Interviewer: The target is a DUF4926 domain-containing protein from Candidatus Pacearchaeota.

Target sequence: MNTKYKRHQKVKLLQAPDPEDVEYHTENLANEEAAQTTPIEAGMLGEINVILQNGTYHVKILDDKGQELAYAPFDEDSLEAAD

Starting minibinder: QEEEEREERRRRRFLRFRLQAIRYKLEMLIAIKQEIREVADNEELRNALRAEFADIVAEMKEYMARVRAMGGPPEEERELRRLEEALARLEAAQ

Folding the sequences together gives this model.
């Protein structure tokens, strides 16, 4: 299998995900109520967690402290490497 | 009413995503265990593989706990149970 990204690789989001596909990780946020209102937008950083055979990635979307803010699926073309 | 239905659909999507992640990690553990068996005379690599194995196990158990806490349809609860049993077998064979 030829995959563009590897598990643990840092990536940048090129597109916002479908909001209905976003699972917020409330335990890593300062306010549980605010957790589910933070928009996930292009330009945010993520870390590859799962690589599916169909080329879809599950990405841990990171806050400014590097903690998991949210979890969502992305197509390969929705990501770019973040060195 | 509609709000409750949307939240239930969101929960089911999240459940499926986490089960996909668990399945993927199980495949990784199987591959890592095979690689550990095949590595001769390189203790540094074997230790790195054992550490990765342990890291993935911890993450799987966290995901399994989240899935169990949400509860789900019987089909997905059966799959979770099978994945938990498979993980237990992999850990025991260490």
């Amino acid at each position: 299998m030829n995959t563009k990204y590897k598990r643990h690789q840092k990536v940048k989001l090129l597109q916002a995900p479908d909001p209905e596909d976003v699972e917020y990780h409330t335990e890593n946020l300062a306010n549980e109520e605010a957790a589910q209102t933070t928009p996930i937008e292009a330009g945010m950083l993520g870390e590859i967690n799962v690589i599916l055979q169909n080329g879809t990635y599950h990405v841990k979307i990171l806050d400014d402290k590097g903690q998991e803010l949210a979890y969502a699926p992305f197509d390969e073309d929705s990501l770019e490497a973040a060195d | 009413q509609e709000e409750e239905e949307r939240e239930e659909r969101r929960r089911r999507r999240f459940l499926r995503f986490r089960l996909q992640a668990i399945r993927y990690k199980l495949e990784m553990l199987i591959a890592i265990k095979q690689e550990i068996r095949e590595v001769a005379d390189n203790e540094e690599l074997r230790n790195a593989l054992r550490a990765e194995f342990a890291d993935i196990v911890a993450e799987m158990k966290e995901y399994m706990a989240r899935v169990r806490a949400m509860g789900g349809p019987p089909e997905e609860e059966r799959e979770l149970r099978r994945l938990e049993e498979a993980l237990a077998r992999l850990e025991a064979a260490q």

Designer: All structures and binding effects here are computed and would need experiments to confirm them.

Interviewer: The first design changes binder tyrosine 63 to arginine, on helix 2, where the tyrosine hydrogen-bonds to target Asn49. What is the predicted verdict?

Designer: Neutral. Arg63 trades that bond for salt bridges with target Glu23 and Glu68 and contact with Tyr71, but sits near the target's positive Lys60. The gains and costs may cancel. The starting design remains the incumbent, the best so far and the basis for the next design.

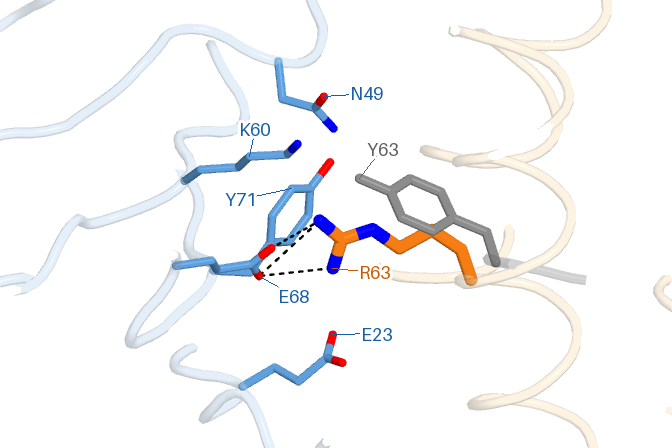
Tyrosine 63 to arginine, with the old side chain gray, the new one orange, and target Glu23, Asn49, Lys60, Glu68 and Tyr71 blue. Here and below, any dashes link polar atoms that lie close in one sampled model; the description keeps to bonds found in a majority of the models.

Interviewer: On helix 1, binder Lys25 hydrogen-bonds to target Asn49 and lies near the target's like-charged Arg7. Does lysine 25 to serine make a poorer predicted binder?

Designer: No, an equivalent one, so the incumbent stays. Ser25 only grazes target Val50. Relief from charge repulsion may offset the lost hydrogen bond.

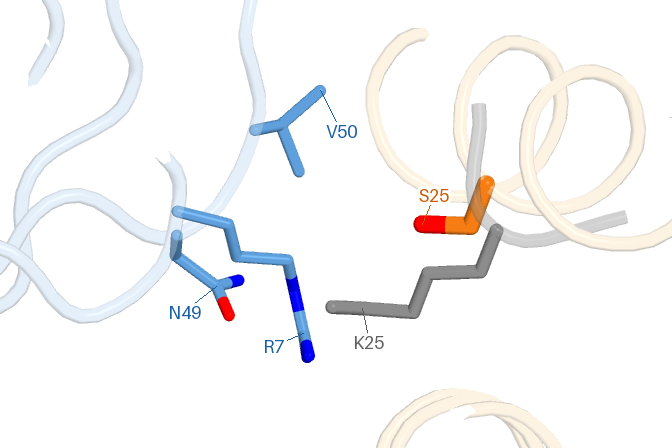
Lysine 25 to serine, with target Arg7, Asn49 and Val50.

Interviewer: Next come arginine 13 to glutamate and glutamine 20 to leucine, both on helix 1. Arg13 forms salt bridges with target Glu20 and Asp21, while Gln20 rests against target Leu52. Is this design expected to be worse at binding?

Designer: Yes, worse, and it has no reliable bound arrangement. Glutamate facing two acidic residues would plausibly be repelled, but the two substitutions' effects cannot be separated.

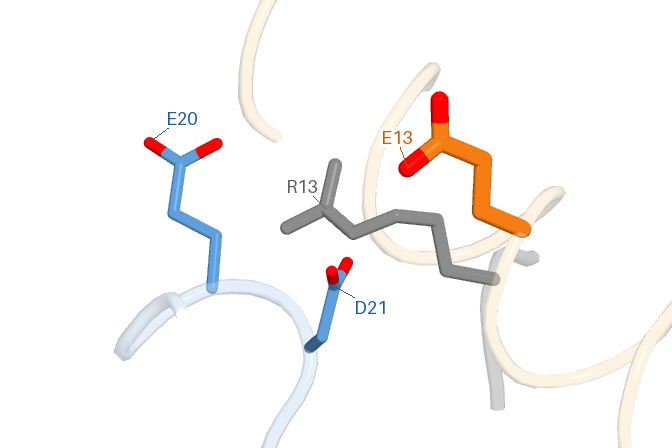
Arginine 13 to glutamate, overlaid on the earlier design's pose beside target Glu20 and Asp21.

Interviewer: Take glutamine 20 to phenylalanine, beside target Leu52, with aspartate 55 to glutamate, where helix 2 skims target Arg7 and His8. Is the pair predicted to be favourable or unfavourable?

Designer: Unfavourable. The binder's placement is too uncertain to read new contacts from, so I cannot say which substitution is responsible.

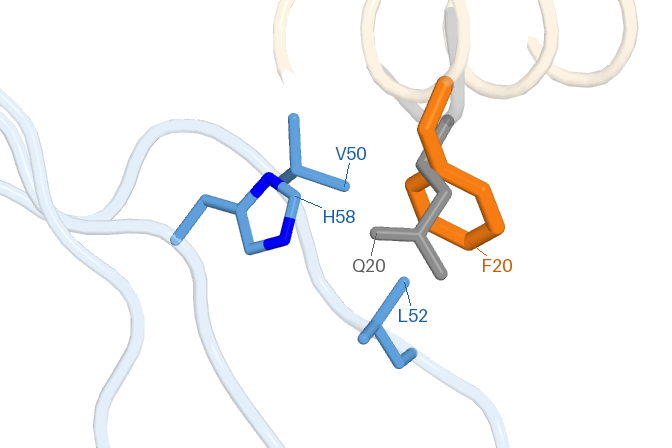
Glutamine 20 to phenylalanine, with target Val50, Leu52 and His58.

Interviewer: Now arginine 18 to asparagine with glutamate 59 to aspartate. On helix 1, Arg18 pairs with target Glu23 and leans on Tyr71; on helix 2, Glu59 pairs with target Arg7 and Lys60. Is this design going to bind worse?

Designer: Yes, worse by prediction, with no trustworthy pose. Both side chains get shorter and one loses its charge, so broken salt bridges are a reasonable guess.

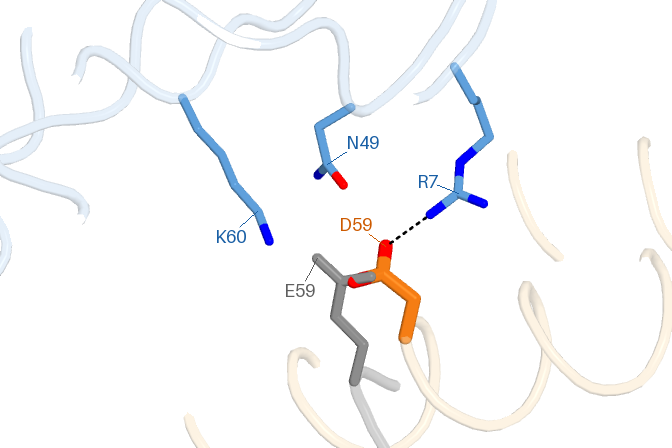
Glutamate 59 to aspartate, with target Arg7, Asn49 and Lys60.

Interviewer: Phe17, on binder helix 1, lies against target Asp21 and Pro73. With phenylalanine 17 to isoleucine, is modelled binding tightened or loosened?

Designer: Greatly tightened, by the look of it. Ile17 keeps both contacts and adds target His58 and Tyr71. Nearby, binder Arg9 and Arg13 gain salt bridges with target Glu20 and Asp18, respectively. A compact, branched hydrophobic side chain probably fits here better than a ring, letting the helix settle. This becomes the incumbent.

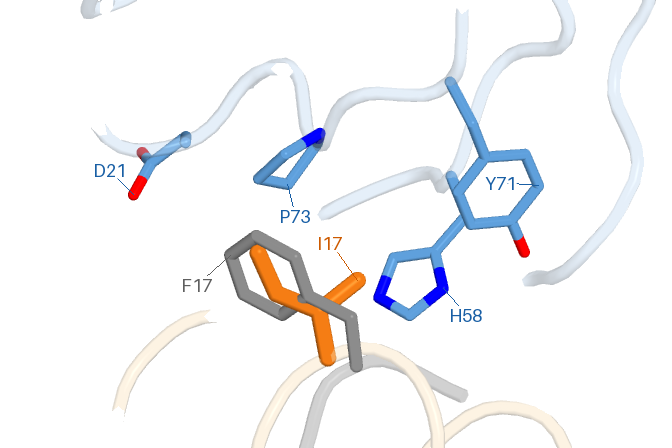
Phenylalanine 17 to isoleucine, with target Asp21, His58, Tyr71 and Pro73.

Interviewer: On that background come phenylalanine 14 to histidine and methionine 70 to lysine. Phe14, on helix 1, touches target Glu23; Met70, on helix 2, has no steady partner. What is the verdict?

Designer: Beneficial, as computed, and both are carried forward. His14 hydrogen-bonds to the backbone of target Glu20 and Val22 while touching Val22 and Glu23. Lys70 forms a salt bridge with that same Glu23. Polar groups seem to suit this acidic stretch, though neither substitution can take the credit alone.

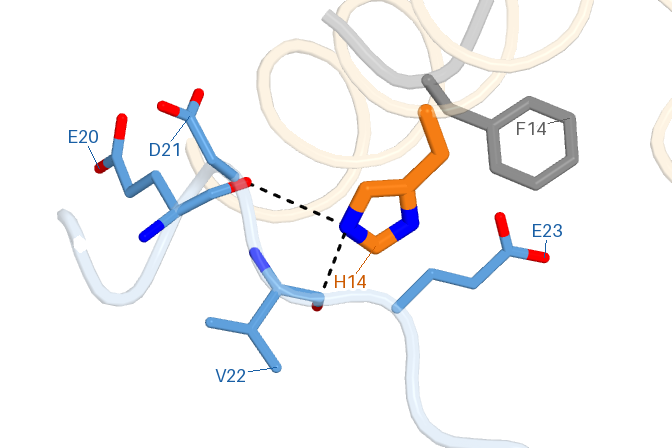
Phenylalanine 14 to histidine, with target Glu20, Asp21, Val22 and Glu23.

Interviewer: Binder Tyr63 still hydrogen-bonds to target Asn49. Does tyrosine 63 to arginine make a poorer binder than this new incumbent?

Designer: Yes, a far poorer one in the prediction. Arg63 pairs with target Glu68 and touches Tyr71, but lacks the bridge to target Glu23 that it makes in the starting background. Perhaps binder Lys70 now occupies that partner, leaving less to compensate for the lost hydrogen bond. A substitution that is neutral in one design can be costly in another.

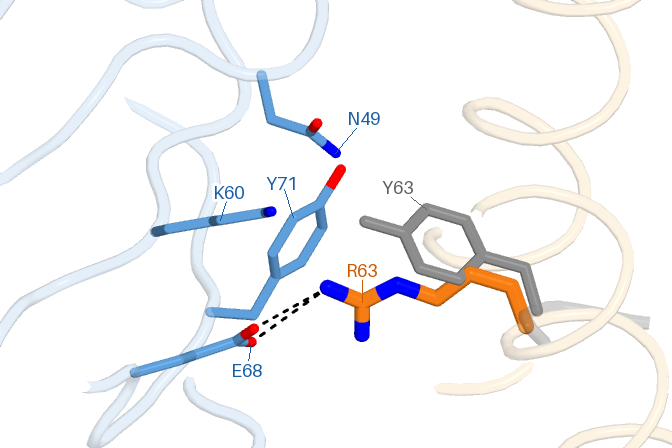
Tyrosine 63 to arginine, with target Asn49, Lys60, Glu68 and Tyr71.

Interviewer: Ile56, on binder helix 2, only brushes target Arg7. Is the isoleucine 56 to leucine design worse at binding?

Designer: Yes, it is predicted to be much worse. Leu56 makes equally little contact, yet binder Arg9, Glu59 and Arg66 each lose a salt bridge. Different branching might disturb how the helices sit, but the local contacts do not explain the result.

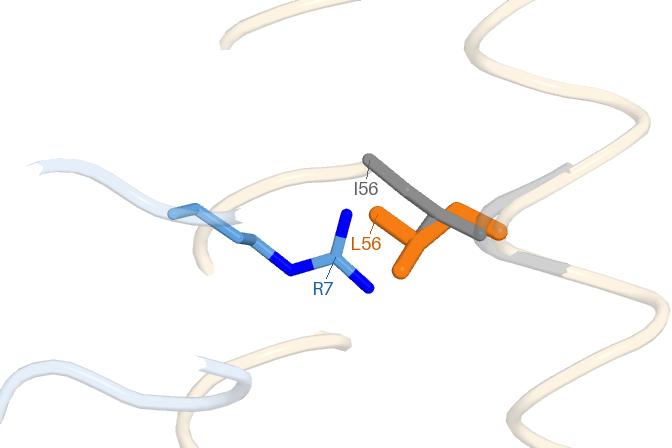
Isoleucine 56 to leucine, with target Arg7.

Interviewer: Binder Arg18 now bridges target Glu23 and Glu68 and rests on Tyr71. Is arginine 18 to asparagine, by itself, favourable or unfavourable?

Designer: Unfavourable for predicted binding. Asn18 manages only a hydrogen bond to target Glu23, and binder Glu59 and Arg66 each lose a salt bridge. Arginine's length and charge probably let it serve both glutamates at once.

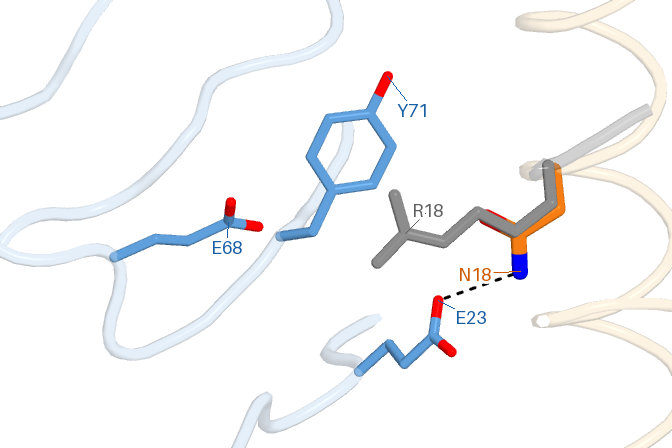
Arginine 18 to asparagine, with target Glu23, Glu68 and Tyr71.

Interviewer: Tyr24, on binder helix 1, covers Val50 and Ile51 in a target strand. Is the tyrosine 24 to valine design expected to bind worse?

Designer: Yes, far worse. Val24 reaches only Val50, the binder shifts, and its Ile17 and Arg18 both lose contact with target Tyr71. The broad ring may brace the helix in a position that other contacts depend on.

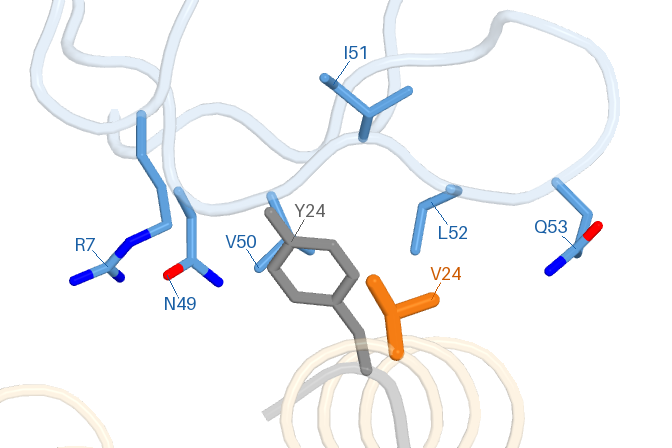
Tyrosine 24 to valine, with target Arg7 and the stretch from Asn49 to Gln53.

Interviewer: In the incumbent, binder Gln20 hydrogen-bonds to target His58. With glutamine 20 to tyrosine, is binding tightened or loosened?

Designer: Loosened, going by the prediction. Tyr20 lies against target Val50, Leu52 and His58, but the hydrogen bond is gone. Extra nonpolar contact apparently does not repay that loss. The leucine and phenylalanine designs fit this reading, although each carries a second substitution.

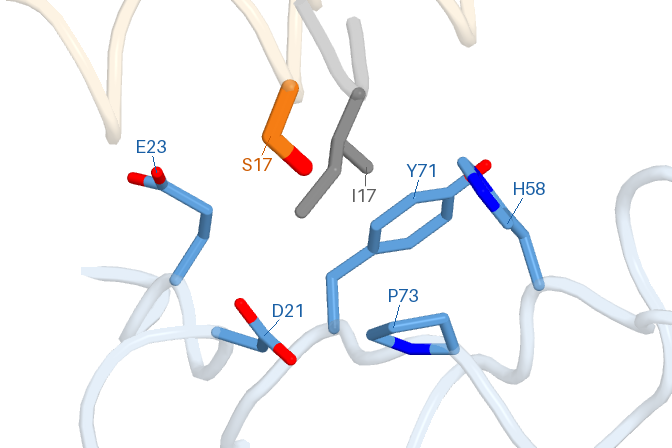
Isoleucine 17 to serine, with target Asp21, Glu23, His58, Tyr71 and Pro73.

Interviewer: Then there is isoleucine 17 to serine, which in order comes just before that tyrosine design, on the same incumbent. Ile17 nestles among target Asp21, His58, Tyr71 and Pro73. What is the verdict?

Designer: Strongly detrimental, as modelled, with no dependable bound structure. Small, polar serine probably leaves that site unfilled, whereas tyrosine at position 20 adds bulk to no apparent benefit. Neither is kept.

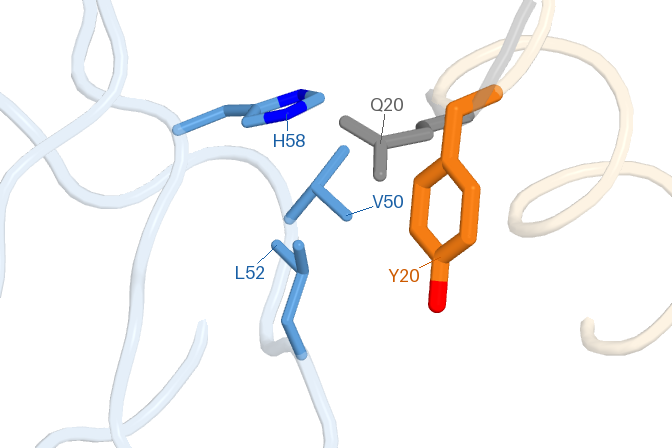
Glutamine 20 to tyrosine, with target Val50, Leu52 and His58.

Interviewer: Binder Glu59 spans target Arg7 and Lys60. Does glutamate 59 to aspartate alone make a poorer predicted binder?

Designer: Yes, a much poorer one. Asp59 keeps only the Lys60 bridge. Binder Asp55 picks up target Arg7, and binder Arg66 switches from target Glu23 to Glu68. Since the charge is unchanged, the shorter reach probably forces a less favourable network of salt bridges.

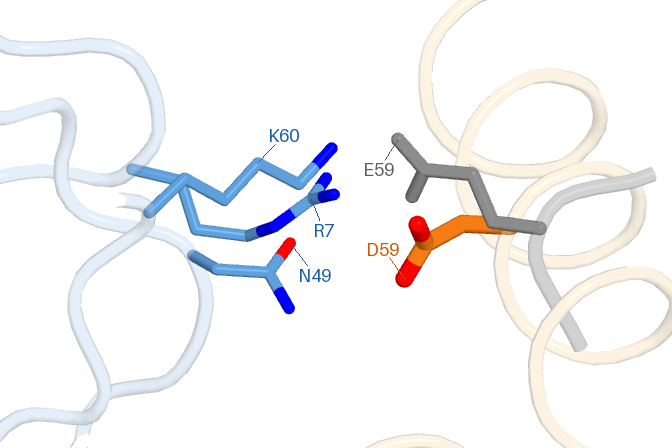
Glutamate 59 to aspartate, with target Arg7, Asn49 and Lys60.

Interviewer: Binder Arg13 forms salt bridges with target Asp18, Glu20 and Asp21. Is the arginine 13 to glutamine design worse at binding than the incumbent?

Designer: Yes, far worse by the computed estimate. Gln13 hardly reaches Glu20 and Asp21, and those salt bridges vanish. Polarity without positive charge seems insufficient for this acidic cluster.

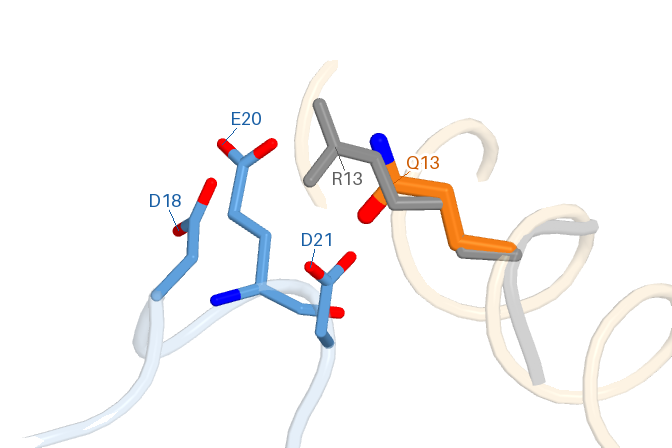
Arginine 13 to glutamine, with target Asp18, Glu20 and Asp21.

Interviewer: Back at the site lined by target Asp21, His58, Tyr71 and Pro73, is isoleucine 17 to tyrosine favourable or unfavourable?

Designer: Very unfavourable in the prediction. Tyr17 adds a hydrogen bond to Asp21 but loses contact with Tyr71. With phenylalanine and serine also trailing isoleucine, the site appears to prefer a medium-sized aliphatic group.

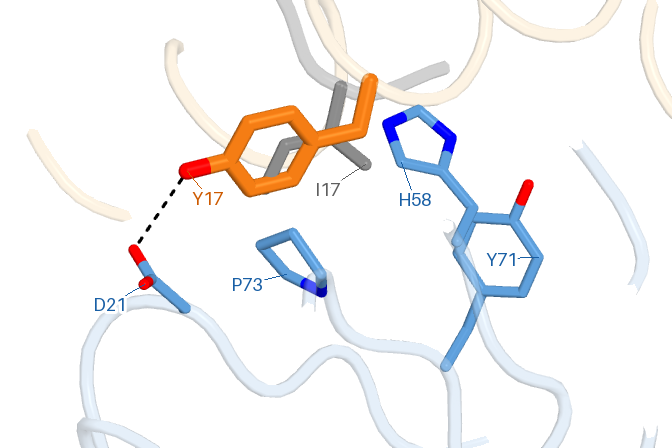
Isoleucine 17 to tyrosine, with target Asp21, His58, Tyr71 and Pro73.

Interviewer: What about arginine 13 to leucine, at the position paired with target Asp18, Glu20 and Asp21? Is that design expected to bind worse?

Designer: Yes, much worse. Leu13 touches Glu20 and Asp21 but cannot pair with their charges, and binder Glu59 and Arg66 each lose a bridge too. As with glutamine, the missing positive charge is the likely cause.

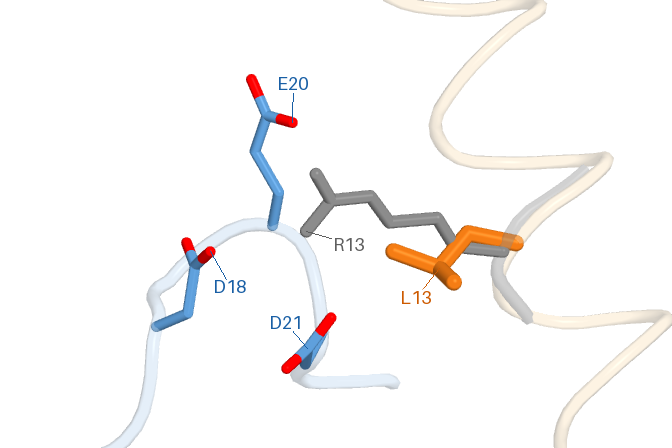
Arginine 13 to leucine, with target Asp18, Glu20 and Asp21.

Interviewer: Glu27, on binder helix 1, makes no lasting contact with the target. With glutamate 27 to arginine, is predicted binding tightened or loosened?

Designer: Tightened, by the look of it, and this becomes the incumbent. Arg27 has no steady target partner either, so direct contacts do not explain the gain. A more positive binder might suit this acidic target, but that is conjecture.

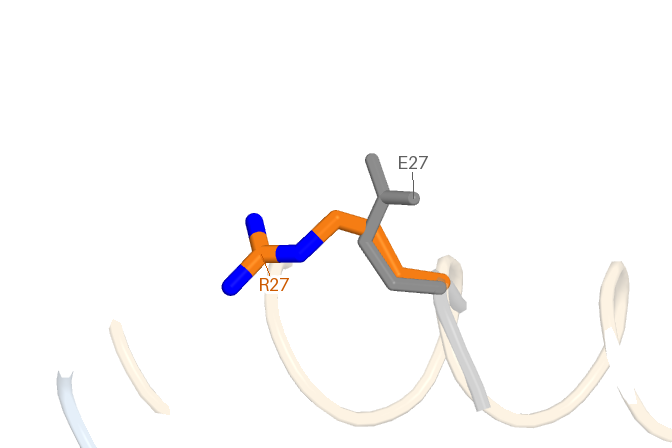
Glutamate 27 to arginine, with no target residue near enough to be drawn.

Interviewer: Which design is best overall?

Designer: That last one, which has a confidently modelled interface and is predicted to bind far better than the start. It carries phenylalanine 14 to histidine, phenylalanine 17 to isoleucine, glutamate 27 to arginine and methionine 70 to lysine.

Final sequence: QEEEEREERRRRRHLRIRLQAIRYKLRMLIAIKQEIREVADNEELRNALRAEFADIVAEMKEYMARVRAKGGPPEEERELRRLEEALARLEAAQ

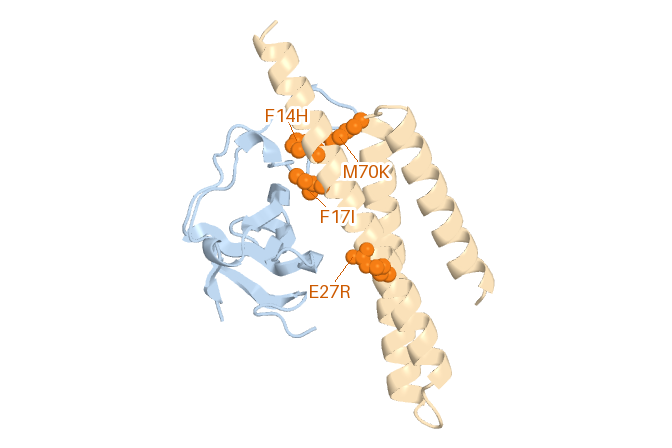
The final complex, with the target pale blue, the binder pale orange, and side chains that differ from the start as orange spheres.

Interviewer: So what does this target want from a binder?

Designer: The predictions favour long, positive side chains facing its acidic stretch: binder Arg13 against target Asp18, Glu20 and Asp21, and binder Arg18 against target Glu23. His14 and Lys70, favoured as a pair, add backbone hydrogen bonds and another salt bridge there.

Against the target's strands, they favour a compact, hydrophobic isoleucine at binder position 17, hydrogen-bonding glutamine at 20 and a broad tyrosine at 24. On helix 2, they favour keeping Glu59 near target Lys60 and Tyr63 near target Asn49. Binder Ile56 and Arg27 are also preferred, for less clear reasons.

They argue against removing the charge at 13 or 18, putting a ring or a tiny polar group at 17, placing an aromatic group at 20, or shortening 24 or 59. Even conservative substitutions can carry a large predicted cost.